Side-chain replacements in a minibinder against a Bilophila phage tail protein

The target was a phage tail protein from Bilophila.

Target sequence: MLKLTALVEHIMSVTGVEREKVSAFVDQGEILLTGRNIGHGIEVCLFKYDGVISIERYAGDGLFLTALVAAWLQDHDDRRDGLKDPEIDIEINDFETSDVELAVEFEEPIDVVPDESGQLEFDGRRWSVAPVPVCAVERITGMTGRIKP

Starting binder sequence: GDRERLERLLASFRKHSALLIAAEASGDRSAANEKNIRRFARRLRTLQHRLRADFGIRVIAPWEQ

Folding the sequences together gives this model.
């Protein structure tokens, strides 16, 4: 599950905003090839992207929404060095509602693990995309050229 | 209803298209204007995704002209 998806689910869970009013998409995704051995598999890339979240006719407190996003990032994505700060745009519709757009840059690893039934063929064997085994933080990133094998 | 929501999304699309066109045509090279251009373009991409996903409608953005 992308960090973007986790953030969207968190916002909806806390604010109660209806699903039909919320949309999200990955913008300007980059695949950063790494090939790093991580013991139980291989990190094939870092996935770096702008996560864009839109909320139509948000009736809640914009300050609260800002704090909610900031708090979540500090708890679940605290290693953001080199990433752009989140942006929030609030466009007032009327005295009751606003259109909100959040832009949050993320970078997260995509790992693969050995799997005889996997759909990926790589380095002479078959793999599947791993669920991250860590319960605290999960990261998927875009493209980076790194000096490694 | 669905029709009212579609009308709101289309109105927002037209509004942000006009804002982007004006910002690009202004000749303003300030960091503030460049940020606005980026933000308006991103908003238009959001609206394109929503209109396509929810209503099956494709709208033409300024950069597609």
């Amino acid at each position: 599950m992308l960090k973007l998806t986790a953030l969207v689910e968190h916002i909806m869970s806390v604010t109660g905003v209806e699903r039909e009013k919320v949309s999200a998409f990955v913008d300007q995704g980059e695949i950063l090839l790494t090939g790093r051995n991580i013991g139980h598999g291989i990190e094939v890339c870092l996935f770096k992207y702008d996560g864009v979240i839109s909320i139509e006719r948000y009736a809640g407190d914009g300050l609260f929404l800002t704090a909610l996003v900031a708090a979540w990032l500090q708890d679940h994505d605290d290693r953001r060095d080199g990433l752009k700060d989140p942006e929030i745009d609030i466009e007032i519709n009327d005295f009751e509602t606003s259109d909100v757009e959040l832009a949050v840059e993320f970078e997260e690893p995509i790992d693969v693990v050995p799997d005889e039934s996997g759909q990926l063929e790589f380095d002479g064997r078959r793999w599947s995309v791993a669920p991250v085994p860590v319960c605290a933080v999960e990261r998927i990133t875009g493209m980076t050229g790194r000096i490694k094998p | 209803g669905d029709r009212e929501r579609l009308e709101r999304l289309l109105a927002s699309f037209r509004k942000h298209s006009a804002l982007l066109i004006a910002a690009e045509a202004s000749g303003d090279r300030s960091a503030a204007n460049e940020k606005n251009i980026r933000r308006f373009a991103r908003r238009l991409r959001t609206l394109q995704h929503r209109l396509r996903a929810d209503f099956g409608i494709r709208v033409i953005a300024p950069w597609e002209q």

All structures and changes in binding were predicted by computation, and none was confirmed by measurement.

(1) Bearing the Asp2Arg replacement, the binder was predicted to bind about as strongly as its parent, the starting design. Neither side chain at this position in helix 1 kept steady contact with the target, which probably explains why reversing the charge mattered little. A hydrogen bond from binder His16 to target Glu91 disappeared, and the replacement was not kept.

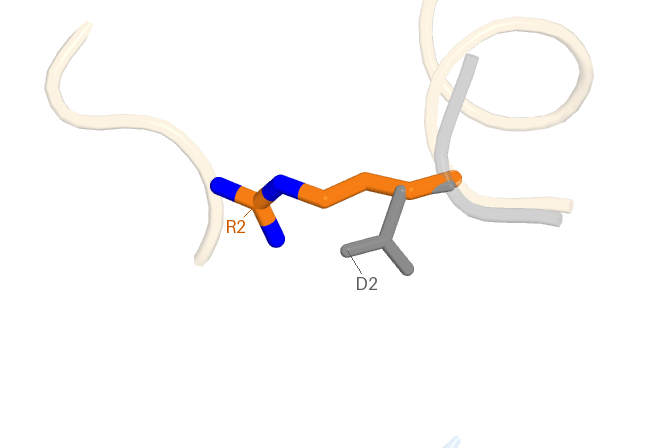
Asp2Arg, with the old side chain gray and the new one orange; target residues, otherwise blue, are too distant to be drawn. Each close-up shows one of several predicted models, with close polar atoms joined by dashes; a bond that most other predictions lack is treated as absent in the text.

(2) Together, Arg5Ala and Thr46Asp were predicted to be unfavorable for binding. In the parent, Arg5 formed a salt bridge with target Glu56 and a hydrogen bond to the Glu20 backbone. Binder Thr46, in helix 2, rested against target Phe25 and hydrogen-bonded to Glu101. The mutant had no reliable bound arrangement and was dropped. Losing a charge pair or placing an acid beside Glu101 could each have been responsible.

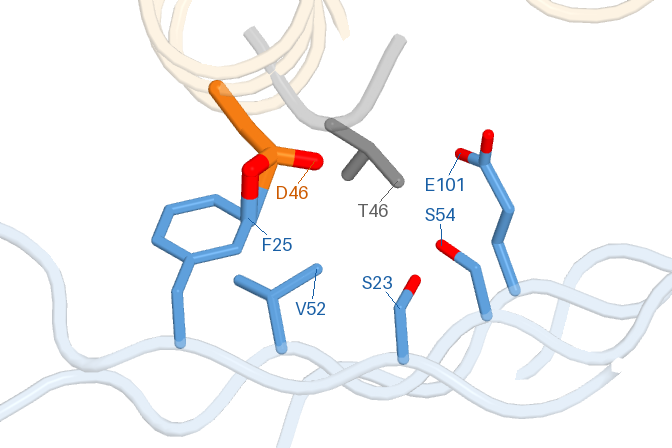
Thr46Asp among target Ser23, Phe25, Val52, Ser54 and Glu101.

(3) Within the binder, the Arg45Glu change decreased predicted affinity and was rejected. This helix 2 arginine had lain against target Phe25 and Asp27, forming a salt bridge with the latter. The mutant could not be placed with confidence, plausibly because glutamate turned attraction to Asp27 into repulsion.

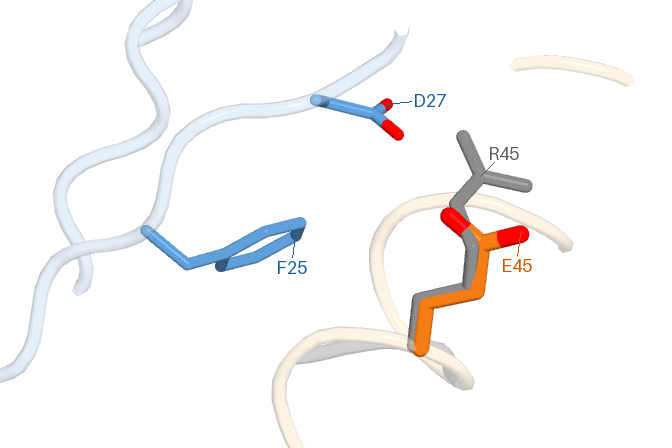
Arg45Glu laid onto the parent's pose, beside target Phe25 and Asp27.

(4) In this model, Arg5Lys appeared to leave the binder no better or worse at binding, so the parent stayed. Lysine only grazed target Glu20 and Glu56, where arginine had bonded. Hydrogen bonds also vanished from binder His16 to target Glu91, and from binder Arg50 to target Ser23 and the Lys21 backbone. These bonds seemed dispensable, at least while position 5 remained positive.

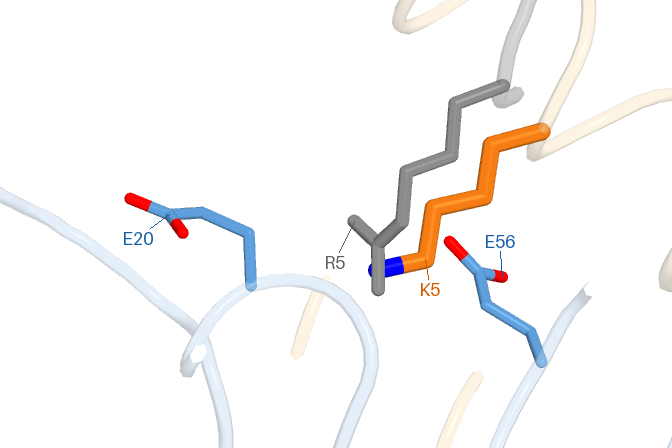
Arg5Lys near target Glu20 and Glu56.

(5) Against the target, the Arg42Lys mutant was predicted to perform worse than the parent. From helix 2, binder Arg42 had formed salt bridges with target Glu87, Asp89 and Glu101 while leaning on Val52 and Ala103. Lysine preserved the charge but gave no convincing complex and was discarded. Arginine's broad guanidinium group can engage several carboxylates at once, which lysine's compact amine probably could not match.

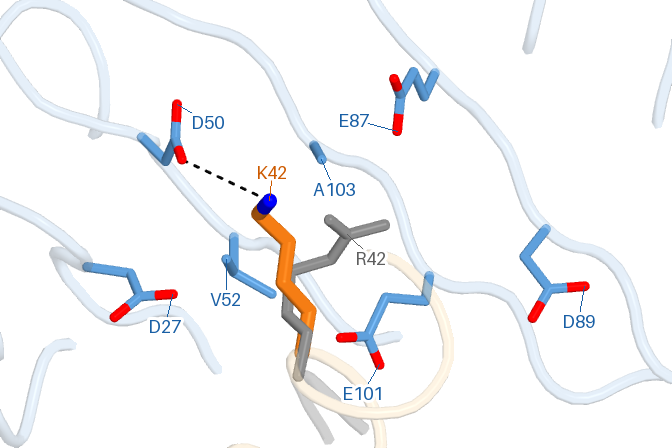
Arg42Lys with target residues including Val52, Glu87, Asp89, Glu101 and Ala103.

(6) With Arg38Gln and Arg39Lys in helix 2, the binder's computed binding strength was essentially unchanged. Position 38 lost a faint contact with target Glu87, while binder Lys39 stayed against target Asp89 without the former salt bridge. Neither arginine appeared essential, and neither replacement was carried forward.

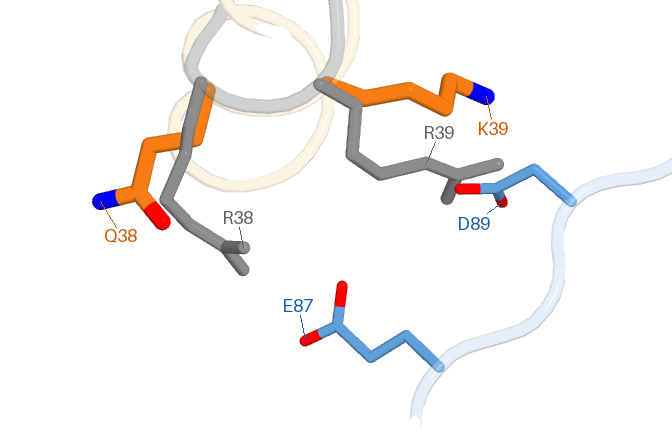
Arg38Gln and Arg39Lys near target Glu87 and Asp89.

(7) Arg5Lys combined with Arg43Lys was neutral for predicted binding and was not adopted. Binder Lys5 again only brushed target Glu20 and Glu56. In helix 2, Arg43's close contact and salt bridge with target Glu101 dwindled to a light touch. The binder shifted, separating its Arg8 from target Arg57 and breaking its Arg50 hydrogen bonds to target Lys21 and Ser23. Retaining the positive charges may have cushioned these losses.

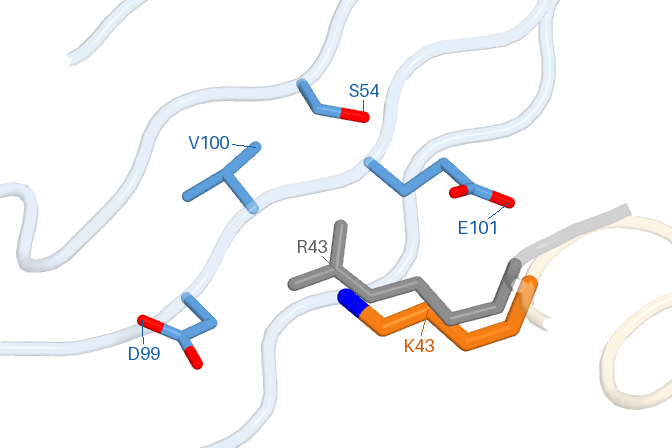
Arg43Lys with target Ser54, Asp99, Val100 and Glu101.

(8) The Arg50Leu change increased the binder's predicted affinity, and this mutant became the parent. In helix 2, Arg50 had hydrogen-bonded to target Ser23 and the backbones of Glu20 and Lys21, and formed a salt bridge with Glu56. Leucine merely skimmed target Ser23, Ser54 and Glu56. The binder moved, and its Arg42 left target Val52. These contacts do not explain the gain, although arginine's bonds may not have repaid the cost of stripping water from its charge.

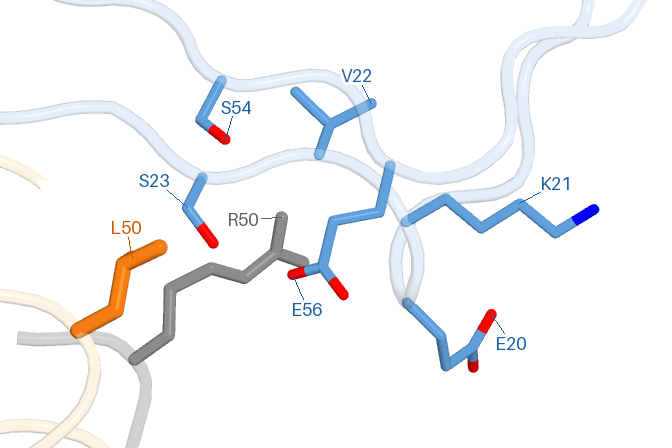
Arg50Leu with target residues including Glu20, Lys21, Ser23, Ser54 and Glu56.

(9) As modelled, Thr46Ser with His49Phe left binding about where it was, and the parent was retained. Binder Ser46 kept the hydrogen bond to target Glu101 but lost threonine's packing against Phe25 and Glu101. One helical turn along, Phe49 preserved histidine's contact with target Phe25 and also reached Arg146. Binder Arg42 regained target Val52, binder Arg43 bonded to the target's Asp99 backbone, and binder Arg8 lost a salt bridge to target Glu56. Gains and losses may have cancelled.

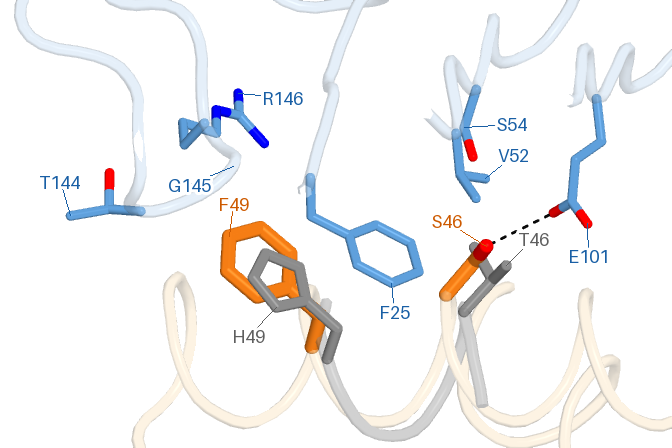
Thr46Ser and His49Phe with target residues including Phe25, Glu101 and Arg146.

(10) Against the target, the Arg43Asn mutant performed far worse than the parent in the prediction. Binder Arg43 had formed a salt bridge with target Glu101, whereas the shorter, neutral asparagine yielded no dependable complex and was rejected. Since lysine had been tolerated earlier, this position probably needed length and positive charge.

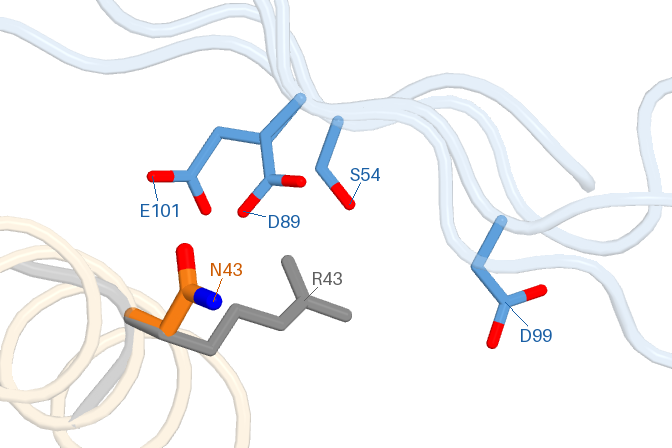
Arg43Asn laid onto the parent's pose, near target Ser54, Asp89, Asp99 and Glu101.

(11) Bearing Arg43Met and His49Phe, the binder was expected to bind far less strongly, and the pair was dropped. In the parent these positions met target Glu101 and Phe25, respectively, but the mutant's placement was uncertain. Phe49 had been tolerated alongside Ser46, so suspicion fell on methionine, which offers length without charge.

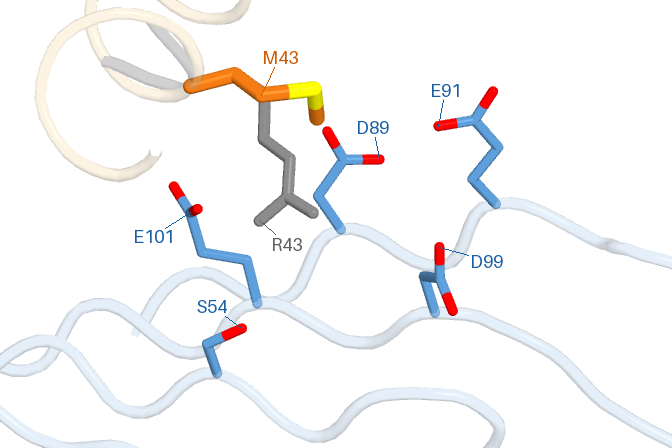
Arg43Met laid onto the parent's pose, with target residues including Asp89, Glu91 and Glu101.

(12) Lys15His with Arg45Thr was computed to be highly unfavorable for binding and was not kept. Binder Lys15, in helix 1, had paired with target Glu91, and binder Arg45 with target Asp27. No trustworthy complex emerged. Shorter, largely uncharged side chains probably could not sustain those salt bridges, though the cost of each replacement could not be separated.

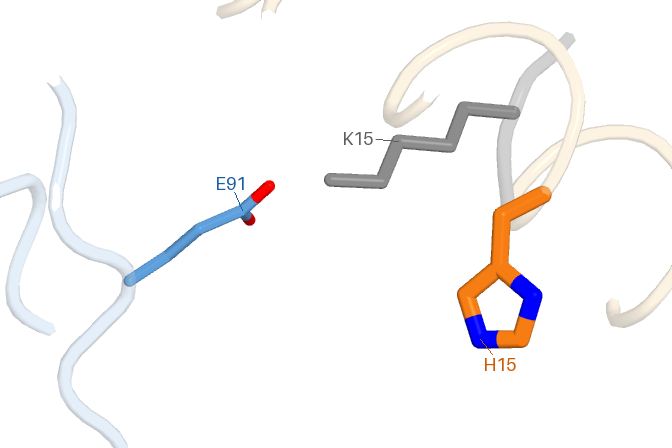
Lys15His beside target Glu91.

(13) Within the binder, Arg5Lys and Arg42Tyr together sharply decreased predicted affinity. The parent's Arg5 paired with target Glu56, while its Arg42 paired with target Glu87 and lay against Glu101 and Ala103, despite the positive Lys84 nearby. The mutant found no well-defined placement and was discarded. Because Arg5Lys alone had been neutral on the earlier parent, removing the charge at position 42 was the likelier cause.

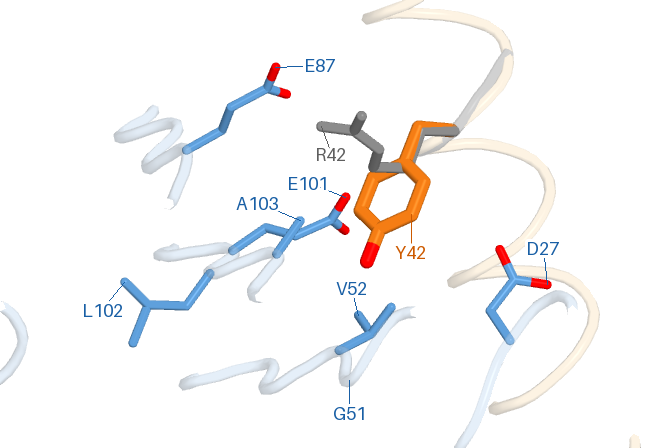
Arg42Tyr laid onto the parent's pose, with target residues including Val52, Glu87, Glu101 and Ala103.

(14) In this model, Leu50His appeared to leave the binder far worse at binding, so leucine stayed. Leucine had made only glancing contact with target Ser23, Ser54 and Glu56, yet with histidine the binder could not be positioned reliably. A rigid, polar ring may have suited this spot less well than an aliphatic side chain.

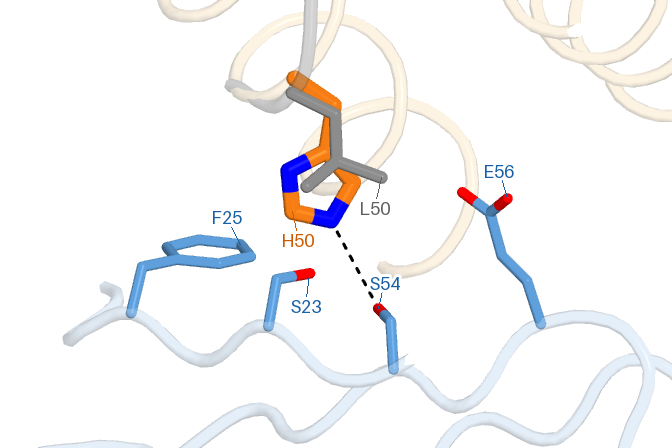
Leu50His among target Ser23, Phe25, Ser54 and Glu56.

(15) The mutant carrying Arg42Trp and Arg45Asp was predicted to perform much worse than the parent and was set aside. It removed the arginines that had paired with target Glu87 and Asp27, and its bound arrangement was unresolved. A bulky neutral ring among the target's acids and a carboxylate facing Asp27 were both plausible liabilities.

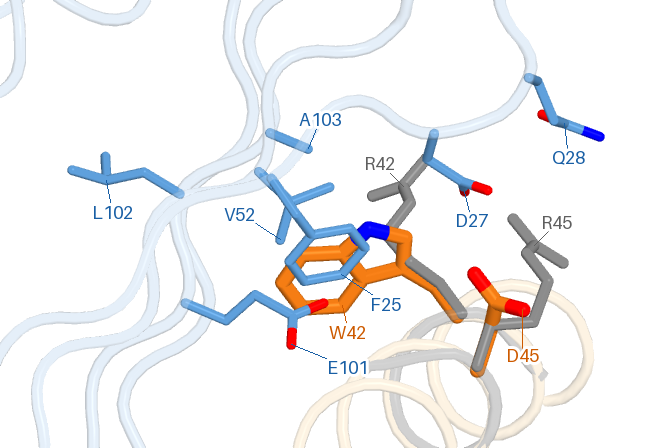
Arg42Trp and Arg45Asp laid onto the parent's pose, with target residues including Phe25, Asp27, Val52 and Glu101.

(16) Bearing Asp2Arg and His49Phe, the binder was predicted to bind more strongly, and it became the parent. Position 2 still made no lasting contact, and Phe49 lay against target Phe25 as histidine had. Phenylalanine may have been a better nonpolar partner for that ring, while added positive charge may have suited the acidic surface from a distance. Neither replacement had produced a gain in its earlier settings, so neither could take sole credit.

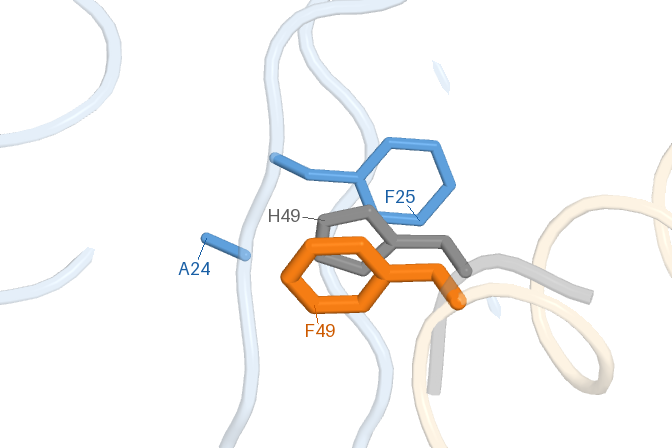
His49Phe beside target Ala24 and Phe25.

(17) His16Tyr together with Arg43Met was strongly unfavorable for modelled binding and was rejected. In helix 1, histidine had grazed target Glu91, and tyrosine similarly grazed Asp89 and Glu91. Binder Met43 still touched target Glu101 but lacked arginine's salt bridges to Glu91 and Glu101. Tyrosine's role was not isolated, but the result fitted the large losses in every other mutant with an uncharged position 43.

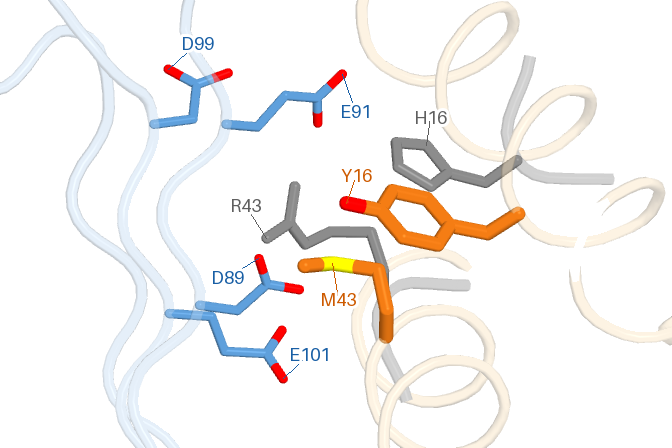
His16Tyr and Arg43Met with target Asp89, Glu91, Asp99 and Glu101.

(18) Within the binder, Gly1Ser and Leu50Ile greatly increased predicted affinity, and both were carried forward. Position 1, at the amino terminus, had no steady target contact before or after. Ile50 settled against target Ser23, which leucine had only skimmed. Binder Arg39 gained packing and a salt bridge with target Glu87, while binder Arg8 lost its bridge to target Glu56. Isoleucine branches closer to the backbone and may have fitted better, although a contribution from Ser1 could not be excluded.

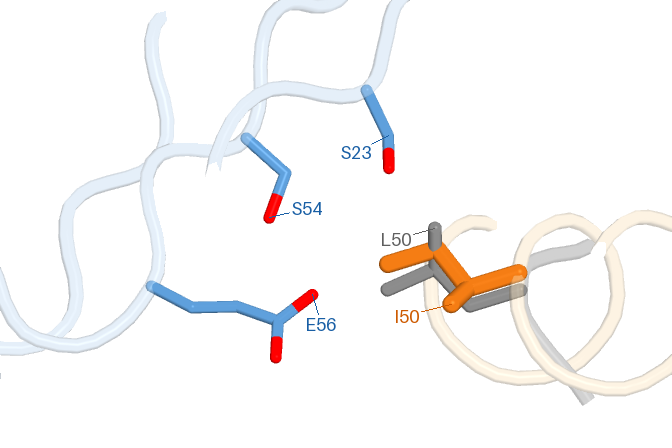
Leu50Ile with target Ser23, Ser54 and Glu56.

(19) In this model, Arg42Phe with Phe49Val appeared to leave the binder much worse at binding, and the parent stood. Binder Phe42 lay against target Val52, Glu101 and Ala103 but could not reproduce arginine's salt bridges to Glu87, Asp89 and Glu101. The smaller Val49 still met target Phe25. Binder Arg39 lost its hold on target Glu87 and its packing against Asp89, while binder Arg43 gained bonds to Asp89 and binder Arg8 met target Arg57. The new contacts apparently could not replace the lost charge pairs, though valine may also have hurt.

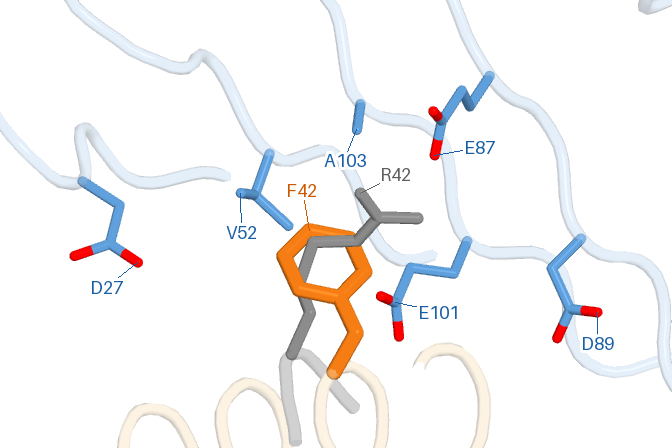
Arg42Phe among target Asp27, Val52, Glu87, Asp89, Glu101 and Ala103.

The best design overall was mutant 18, which differed from the start by Gly1Ser, Asp2Arg, His49Phe and Arg50Ile. It was predicted to bind far better than the starting design, with a confidently modelled interface.

Final binder sequence: SRRERLERLLASFRKHSALLIAAEASGDRSAANEKNIRRFARRLRTLQFILRADFGIRVIAPWEQ

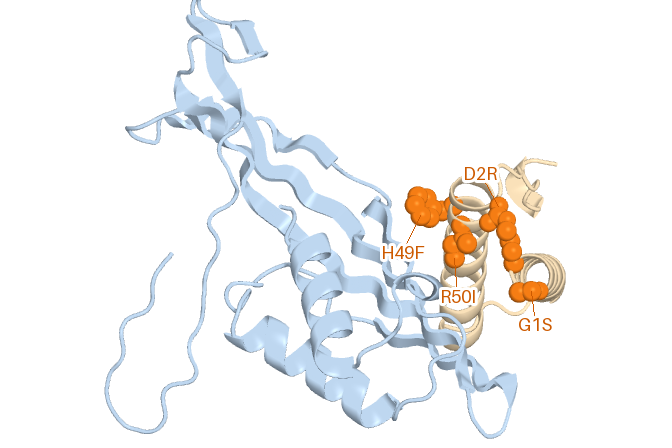
The whole final complex, with the target pale blue, the binder pale orange and side chains that differ from the start as orange spheres.

The predictions favored a binder whose helix 2 presented positive side chains to the target's acidic strands. Position 42 needed arginine, facing target Glu87, Asp89 and Glu101, and even lysine fell short. Position 43 needed a positive charge near target Glu101, and position 45 did best as arginine opposite target Asp27. Binder Arg5, Arg38 and Arg39 added salt bridges but tolerated mild replacements. Binder Lys15 paired with target Glu91, though its importance was never tested alone.

Beside this charged patch, the predictions favored nonpolar contact: isoleucine at binder position 50 against target Ser23 and, less certainly, phenylalanine at 49 against target Phe25. A small hydroxyl-bearing side chain at 46 maintained the hydrogen bond to target Glu101. The changes to avoid were aromatic rings at 42, neutral residues at 43, acids at 45 and probably 46, and histidine at 50.